Designing an antibody Fv against a DPANN plasmid stabilization protein

A glutamate on a helix, met by arginine, lysine and tyrosine from the antibody, is the hub of the modelled site on this target, a plasmid stabilization protein from the DPANN group. All structures and binding outcomes here come from computation, and none is measured.

Target sequence: MYEIFLQPPAEHFIKNLIKEKQKKILDKIEELSENPQKGHELLGRLKGLRSLRIDTYRVIYKIKSAKLIVYVLSVGNRGNVYSKNIQNP

Starting Fv: VH: EVQLQQSGAELVKPGASVKLSCTSSGFDFTEVPIQWVKQRPEEGLEWIGRIAPKFLYIKYDPKFQGKATITVDTSSNTAYLQLNSLTSEDTALYYCTRGRDGRNYTFAYWGQGTLVTVSA VL: DIQMTQSPASLSASVGETVTITCRASGNINNRVSWFQQKQGKSPQLLVYSASNLVDGVPSRFSGSGSGTQYSLKINSLQPEDFGTYYCQHYSTNLVTFGGGTKLEIK

Predicted complex (target, then binder):
């Protein structure tokens, strides 16, 4: 089972949502602990990252398979999440 | 060093409510979920639920929805378990437990347990 | 929901013997199994996580094994301090389920 680490941009976005939307997003993020490959692979400048779709939201994340870690790098609305500067640790 | 200190034993009447506490020390309170476990005499362990404090993200075993309420006070590094509408079946030892940093699904640290006795 | 069936419910053995405790899951649980020891009057203690990973400080005479739906805890060369009750546990993002326990008594 993968451990999930939310990076500060993802935490900040989720904190600004109402509780109902926070729970929906967190439930879907937690599914990555058992199935980290659930999101689709990204291309171009975001190659090596994945996107999980939740209604109109997108979760940008990276799998560290050797360490059994998922880094959640960013959460945002589908219209602008891919245009952000995403720090890839 | 991680330590979990639980509140003292409770003797309560049927139909009442009780609120148990579990105070953490030794690492960042908000980074690891707090889990609650019930153990009745002569019976095994039952998971009640957990809370991840950062977003107040709570999950319950369905058997305890409505019976149990889990909350936290991050300013005091304390988690709470409230049990409602107590019956003799709620007489048990109640533990809080937490994982280690980076291993949230392991029950590595346990409190000493709080005995709740429900008696007429 | 996943059910965990632990066997045997009780076990008597002599110091120096080797014992095996088993847990069967109602479906594949992908090594998401922990093992606990509880001595009388004490809190449970984690022995093994992820089916086979021994916790630092636990004696090497303890070992976990298994895959899919069947998992085991083996105790080689029993010592007097090993008596107590042993529990298996399945964990997931939604639920945590304990086996019924195995009471180990030393003859």
């Amino acid at each position: 089972m993968y451990e999930i680490f939310l990076q500060p941009p993802a935490e900040h976005f989720i904190k600004n949502l109402i509780k109902e939307k926070q729970k929906k997003i967190l439930d879907k993020i937690e599914e990555l602990s058992e199935n980290p490959q659930k999101g689709h692979e990204l291309l171009g400048r975001l190659k090596g990252l994945r996107s999980l779709r939740i209604d109109t939201y997108r979760v940008i994340y990276k799998i560290k398979s050797a360490k059994l870690i998922v880094y959640v790098l960013s959460v945002g609305n589908r219209g602008n999440v891919y245009s952000k500067n995403i720090q890839n640790p | 060093e991680v330590q979990l200190q639980q509140s003292g034993a409770e003797l309560v009447k049927p139909g009442a409510s009780v609120k148990l506490s579990c105070t953490s020390s030794g690492f960042d309170f908000t980074e690891v979920p707090i889990q609650w476990v019930k153990q009745r005499p002569e019976e095994g362990l039952e998971w009640i639920g957990r809370i991840a404090p950062k977003f107040l993200y709570i999950k319950y075993d369905p058997k305890f929805q409505g019976k149990a309420t889990i909350t936290v006070d991050t300013s005091s590094n304390t988690a709470y378990l409230q049990l409602n509408s107590l019956t003799s079946e709620d007489t048990a030892l109640y533990y809080c437990t937490r994982g280690r940093d980076g291993r949230n699904y392991t029950f590595a640290y346990w409190g000493q347990g709080t005995l709740v006795t429900v008696s007429a | 929901d996943i059910q965990m069936t632990q066997s045997p419910a009780s076990l008597s053995a002599s110091v120096g013997e080797t014992v095996t405790i088993t847990c069967r899951a109602s479906g594949n649980i992908n090594n998401r199994v922990s093992w606990f020891q509880q001595k009388q009057g004490k809190s449970p203690q984690l022995l093994v996580y992820s089916a086979s990973n021994l916790v630092d400080g636990v004696p090497s005479r303890f070992s976990g094994s298994g895959s899919g739906t069947q998992y085991s805890l083996k105790i080689n060369s029993l010592q007097p301090e090993d008596f107590g009750t042993y529990y298996c546990q399945h964990y997931s993002t939604n639920l945590v389920t304990f086996g019924g326990g195995t009471k180990l008594e030393i003859k």

Numbering runs sequentially along each chain, without an antibody scheme. At the start, CDR-H2 lies against the target's helices, including that glutamate, E30. CDR-H3 reaches target M1, E3 and S33, while the light chain meets target M1, E30 and E34. Each design is built on and compared with the best so far, the incumbent.

1. Should I expect heavy-chain F55->K to leave binding intact, or change it? Prediction: Change it, much for the worse. In CDR-H2, this phenylalanine nestles among target L6, E11, I14, K15 and L26, with a backbone hydrogen bond to K19. The variant has no reliable pose, but a positive charge probably suits this greasy, lysine-edged patch poorly.

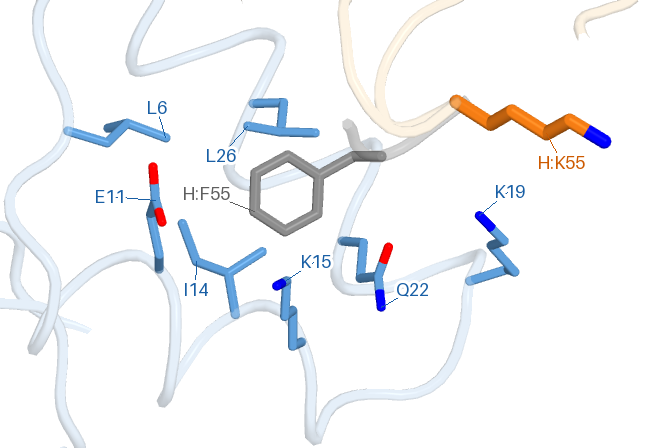
Heavy-chain F55->K laid onto the incumbent's pose, with the old side chain gray, the new one orange, and target residues including L6, I14 and L26 blue. These views use one predicted model apiece and draw its polar contacts as dashes; only those that persist from model to model count as bonds in the text.

2. What's the binding verdict on heavy-chain Y57->R? Prediction: Indifferent, with no real change. The CDR-H2 tyrosine lies against target L26, D27 and E30 and hydrogen-bonds to both acids. Arginine keeps the L26 contact and forms salt bridges to the acids, apparently an even trade, while heavy-chain F55 and Y105 shift some contacts. The incumbent keeps its tyrosine.

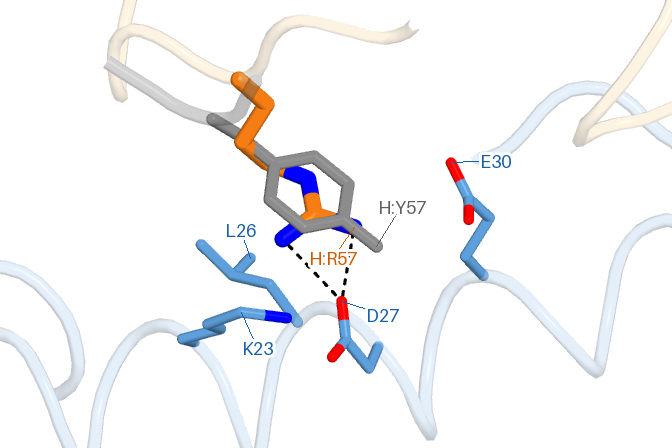
Heavy-chain Y57->R beside target K23, L26, D27 and E30.

3. If the heavy-chain K54->R + K59->H + G102->R variant were made, would it lose grip on the target? Prediction: Yes, its grip would loosen greatly. The CDR-H2 lysines form salt bridges to target E11 and E30, respectively, and the CDR-H3 glycine grazes target E3 and F5. No dependable pose emerges, and the blame cannot be divided.

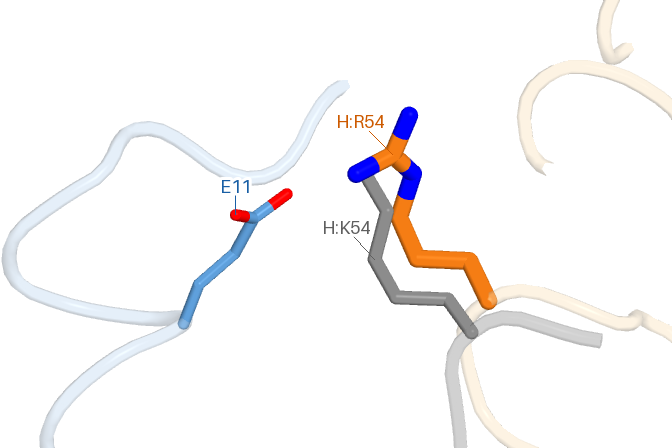
Heavy-chain K54->R laid onto the incumbent's pose, beside target E11.

4. Is this binder improved by light-chain T93->Y? Prediction: It appears not; binding worsens sharply. This CDR-L3 threonine fits against target M1, E30 and E34, with a backbone hydrogen bond to E34. The variant's placement is uncertain, but the ring may be too bulky here.

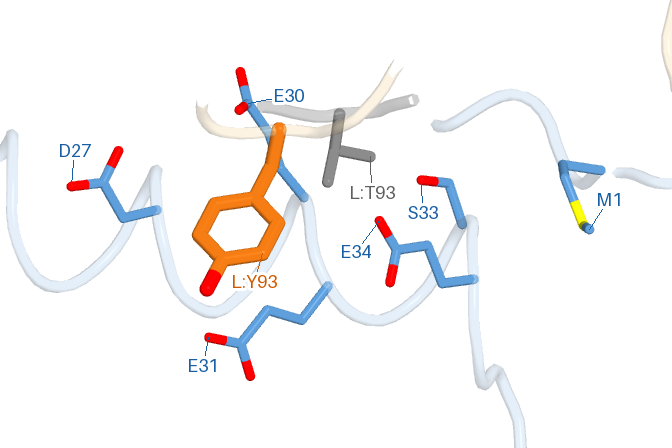
Light-chain T93->Y with target residues including M1, E30 and E34.

5. Is the heavy-chain Y57->A variant a stronger or weaker binder than the incumbent? Prediction: Far weaker. Its contacts cannot be read reliably. Alanine presumably lacks the reach and polar tip that let tyrosine or arginine cover target L26 while bonding to D27 and E30.

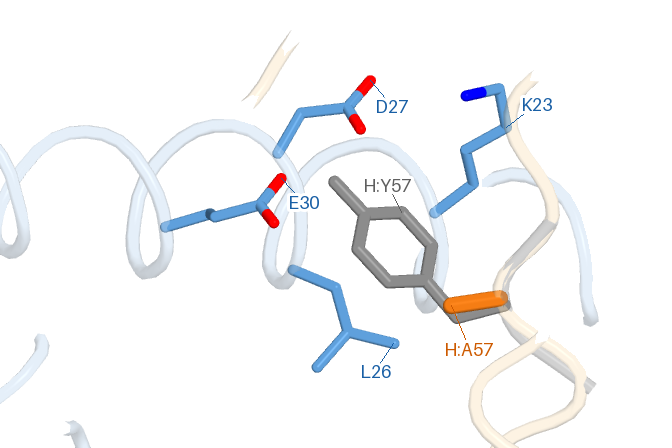
Heavy-chain Y57->A laid onto the incumbent's pose, near target L26, D27 and E30.

6. Should I expect light-chain S92->A to preserve binding, or alter it? Prediction: Alter it, greatly for the worse. This CDR-L3 serine only brushes target M1 and E34, yet removing its hydroxyl leaves no trustworthy pose. The contacts do not explain so large a loss.

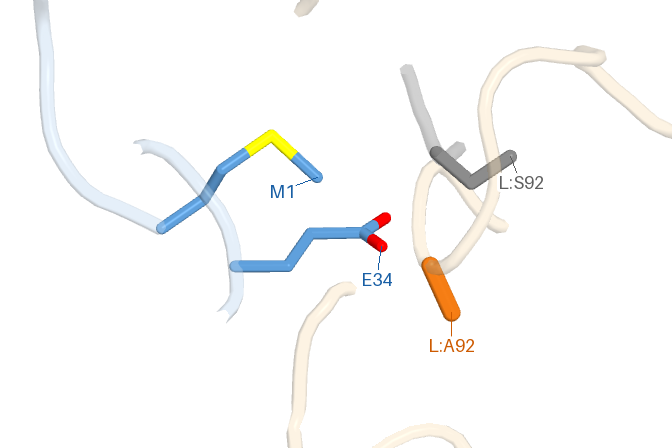
Light-chain S92->A laid onto the incumbent's pose, near target M1 and E34.

7. What's the binding verdict on heavy-chain F55->M + L56->I + R103->Y? Prediction: Unfavorable, with much weaker binding. The CDR-H2 leucine skims target K19, and the CDR-H3 arginine skims target E3. Losing the well-packed phenylalanine ring is a plausible cause, but no change is isolated and the variant cannot be placed reliably.

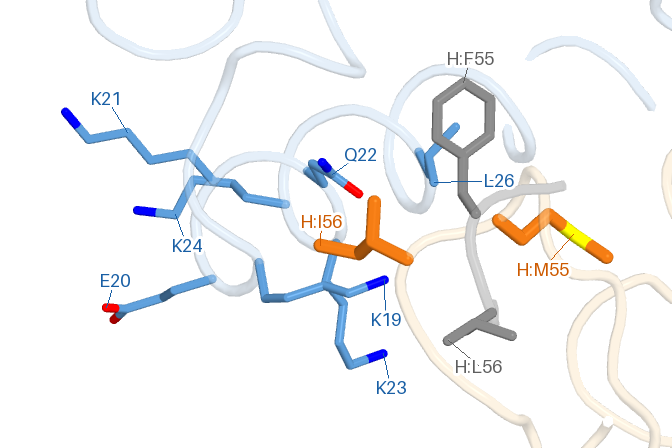
Heavy-chain F55->M + L56->I laid onto the incumbent's pose, near target K19, Q22, K23 and L26.

8. If heavy-chain F55->L + heavy-chain G102->F + light-chain Y91->H were made, would the antibody lose grip? Prediction: Yes, its grip would loosen severely. The design removes the ring beside target I14, adds bulk near target E3 and F5, and replaces a CDR-L3 tyrosine resting on target M1. Its pose is unresolved, and any of these could matter.

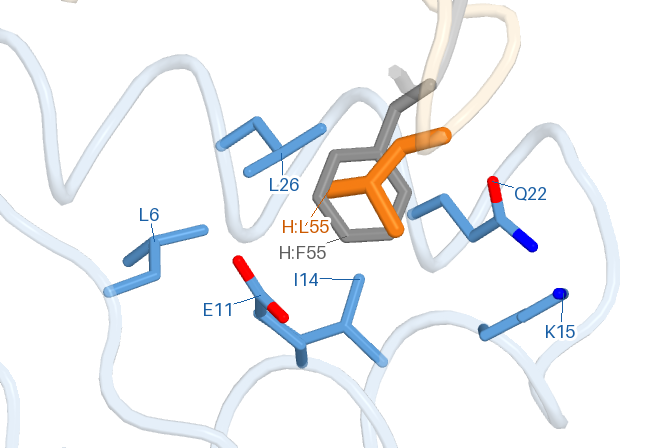
Heavy-chain F55->L among target residues including L6, I14 and L26.

9. Is this binder improved by heavy-chain L56->D? Prediction: It appears so. Like leucine, aspartate makes only glancing contact with target K19, though its negative charge may suit that lysine. Heavy-chain Y57 gains a hydrogen bond to the backbone of target D27, while heavy-chain F55 and Y105 lose packing against target E11 and E3, respectively. This design becomes the incumbent.

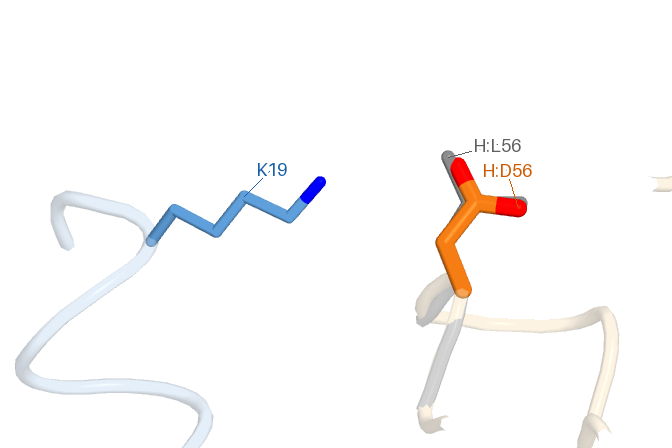
Heavy-chain L56->D beside target K19.

10. Is the heavy-chain R50->L + Y57->L + I58->P variant a stronger or weaker binder than the incumbent? Prediction: Much weaker. In CDR-H2, position 50 loses its salt bridge to target E30, and position 58 its faint touch on target K23. Position 57 leaves target L26, D27 and E30 for K19 and Q22, and CDR-H3 contacts also shift. Releasing the acids probably hurts, though proline could also distort the loop.

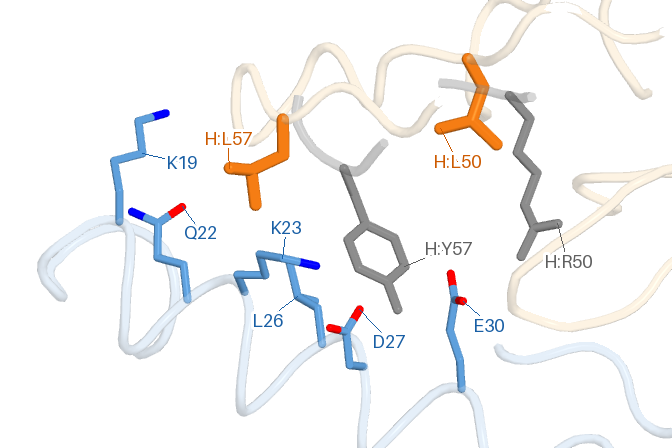
Heavy-chain Y57->L + R50->L with target residues including K19, Q22, D27 and E30.

11. Should I expect heavy-chain Y57->S + heavy-chain G102->N + light-chain R32->K to leave binding intact, or change it? Prediction: Change it, much for the worse. In the incumbent, the tyrosine bonds to target D27 and E30, the glycine grazes E3, and the CDR-L1 arginine rests on M1 and E34. No clear pose results. Serine's short reach recalls design 5, but the other changes may contribute.

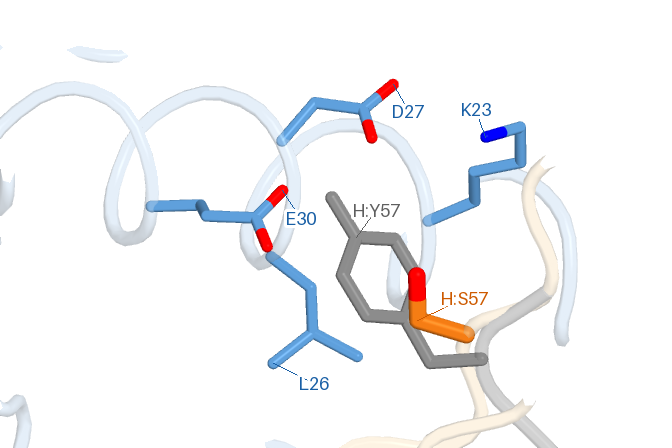
Heavy-chain Y57->S laid onto the incumbent's pose, near target L26, D27 and E30.

12. What's the binding verdict on heavy-chain K59->Q? Prediction: Unfavorable, with far weaker binding. Neutral glutamine cannot reproduce the lysine's salt bridge to target E30. Although the new contacts are uncertain, this lone change suggests that the charge matters.

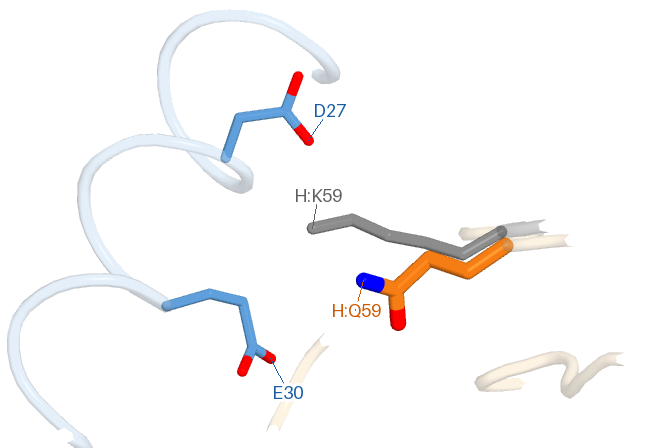
Heavy-chain K59->Q beside target D27 and E30.

13. If the heavy-chain Y57->V variant were made, would it lose grip on the target? Prediction: Yes, its grip would loosen drastically. No convincing pose is found. Short, nonpolar valine cannot supply tyrosine's side-chain hydrogen bonds to target D27 and E30, so it probably shares alanine's problem.

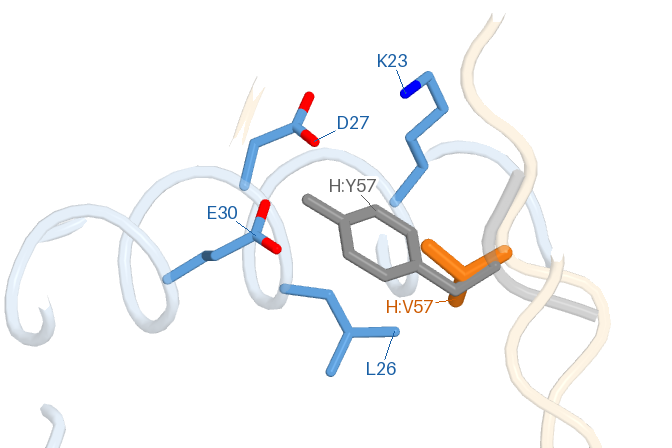
Heavy-chain Y57->V laid onto the incumbent's pose, near target L26, D27 and E30.

14. Is this binder improved by heavy-chain N104->S? Prediction: It appears so. In CDR-H3, serine keeps asparagine's backbone and side-chain hydrogen bonding to E3 on a target strand, but no longer packs against it. Heavy-chain Y105 gains packing against target S33, so the smaller residue may let the loop settle. The change joins heavy-chain L56->D in the incumbent.

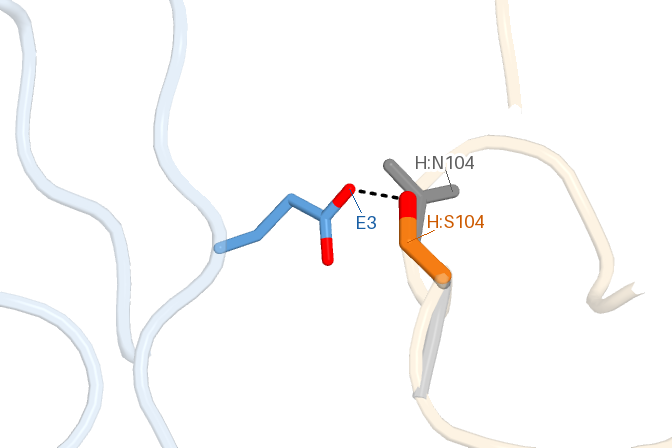
Heavy-chain N104->S beside target E3.

15. Is the heavy-chain A52->L + light-chain N30->R + light-chain R32->W variant a stronger or weaker binder than the incumbent? Prediction: Stronger. In CDR-L1, position 30 previously had no lasting target contact and now takes over the salt bridge to target E34 from position 32, where tryptophan maintains packing against M1 and E34. Heavy-chain position 52 makes no consistent target contact either way. Heavy-chain K54 and F55 gain packing against target K15 and L6, respectively, while heavy-chain Y57 loses its packing against E30. Dividing charge pairing and packing between residues may help, but no change earns sole credit. All are kept.

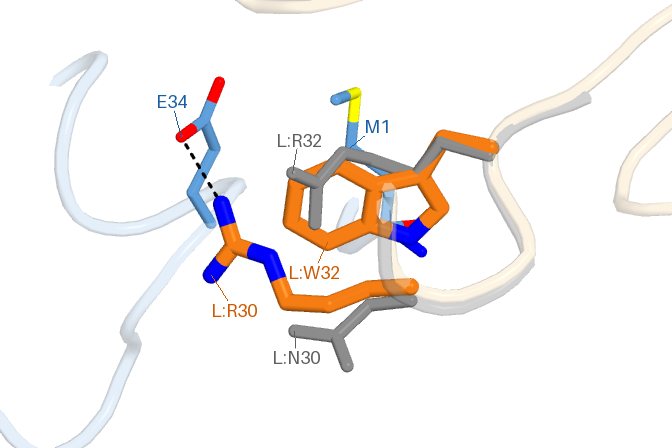
Light-chain R32->W + N30->R beside target M1 and E34.

Design 15 is the best overall, carrying heavy-chain A52->L + L56->D + N104->S and light-chain N30->R + R32->W. It is predicted to bind far better than the start, and its interface is modelled with confidence.

Final Fv: VH: EVQLQQSGAELVKPGASVKLSCTSSGFDFTEVPIQWVKQRPEEGLEWIGRILPKFDYIKYDPKFQGKATITVDTSSNTAYLQLNSLTSEDTALYYCTRGRDGRSYTFAYWGQGTLVTVSA VL: DIQMTQSPASLSASVGETVTITCRASGNIRNWVSWFQQKQGKSPQLLVYSASNLVDGVPSRFSGSGSGTQYSLKINSLQPEDFGTYYCQHYSTNLVTFGGGTKLEIK

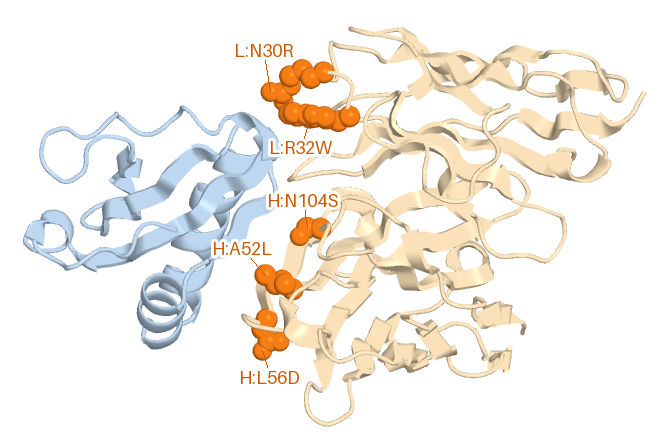
The whole final complex, with the target pale blue, the binder pale orange, and side chains that differ from the start as orange spheres.

Against the target's helices, the predictions favor phenylalanine at heavy-chain 55 for target L6, I14 and L26, and a long hydrogen-bond donor, tyrosine or arginine, at heavy-chain 57 for target D27 and E30. They favor positive charges facing the acids, most clearly heavy-chain K59 at target E30. Heavy-chain R50, heavy-chain K54 and light-chain R30 likewise pair with target E30, E11 and E34, though none is tested alone. At the rim, aspartate is preferred to leucine at heavy-chain 56, near target K19.

At the target's N-terminus, the favored design offers small, polar heavy-chain S104 to E3 and surrounds M1 with aromatic rings: heavy-chain Y105 and light-chain W32 and Y91. The predictions argue against lysine at heavy-chain 55, short side chains at heavy-chain 57, neutralizing heavy-chain K59, a bulky ring at light-chain 93, and removing the hydroxyl of light-chain S92.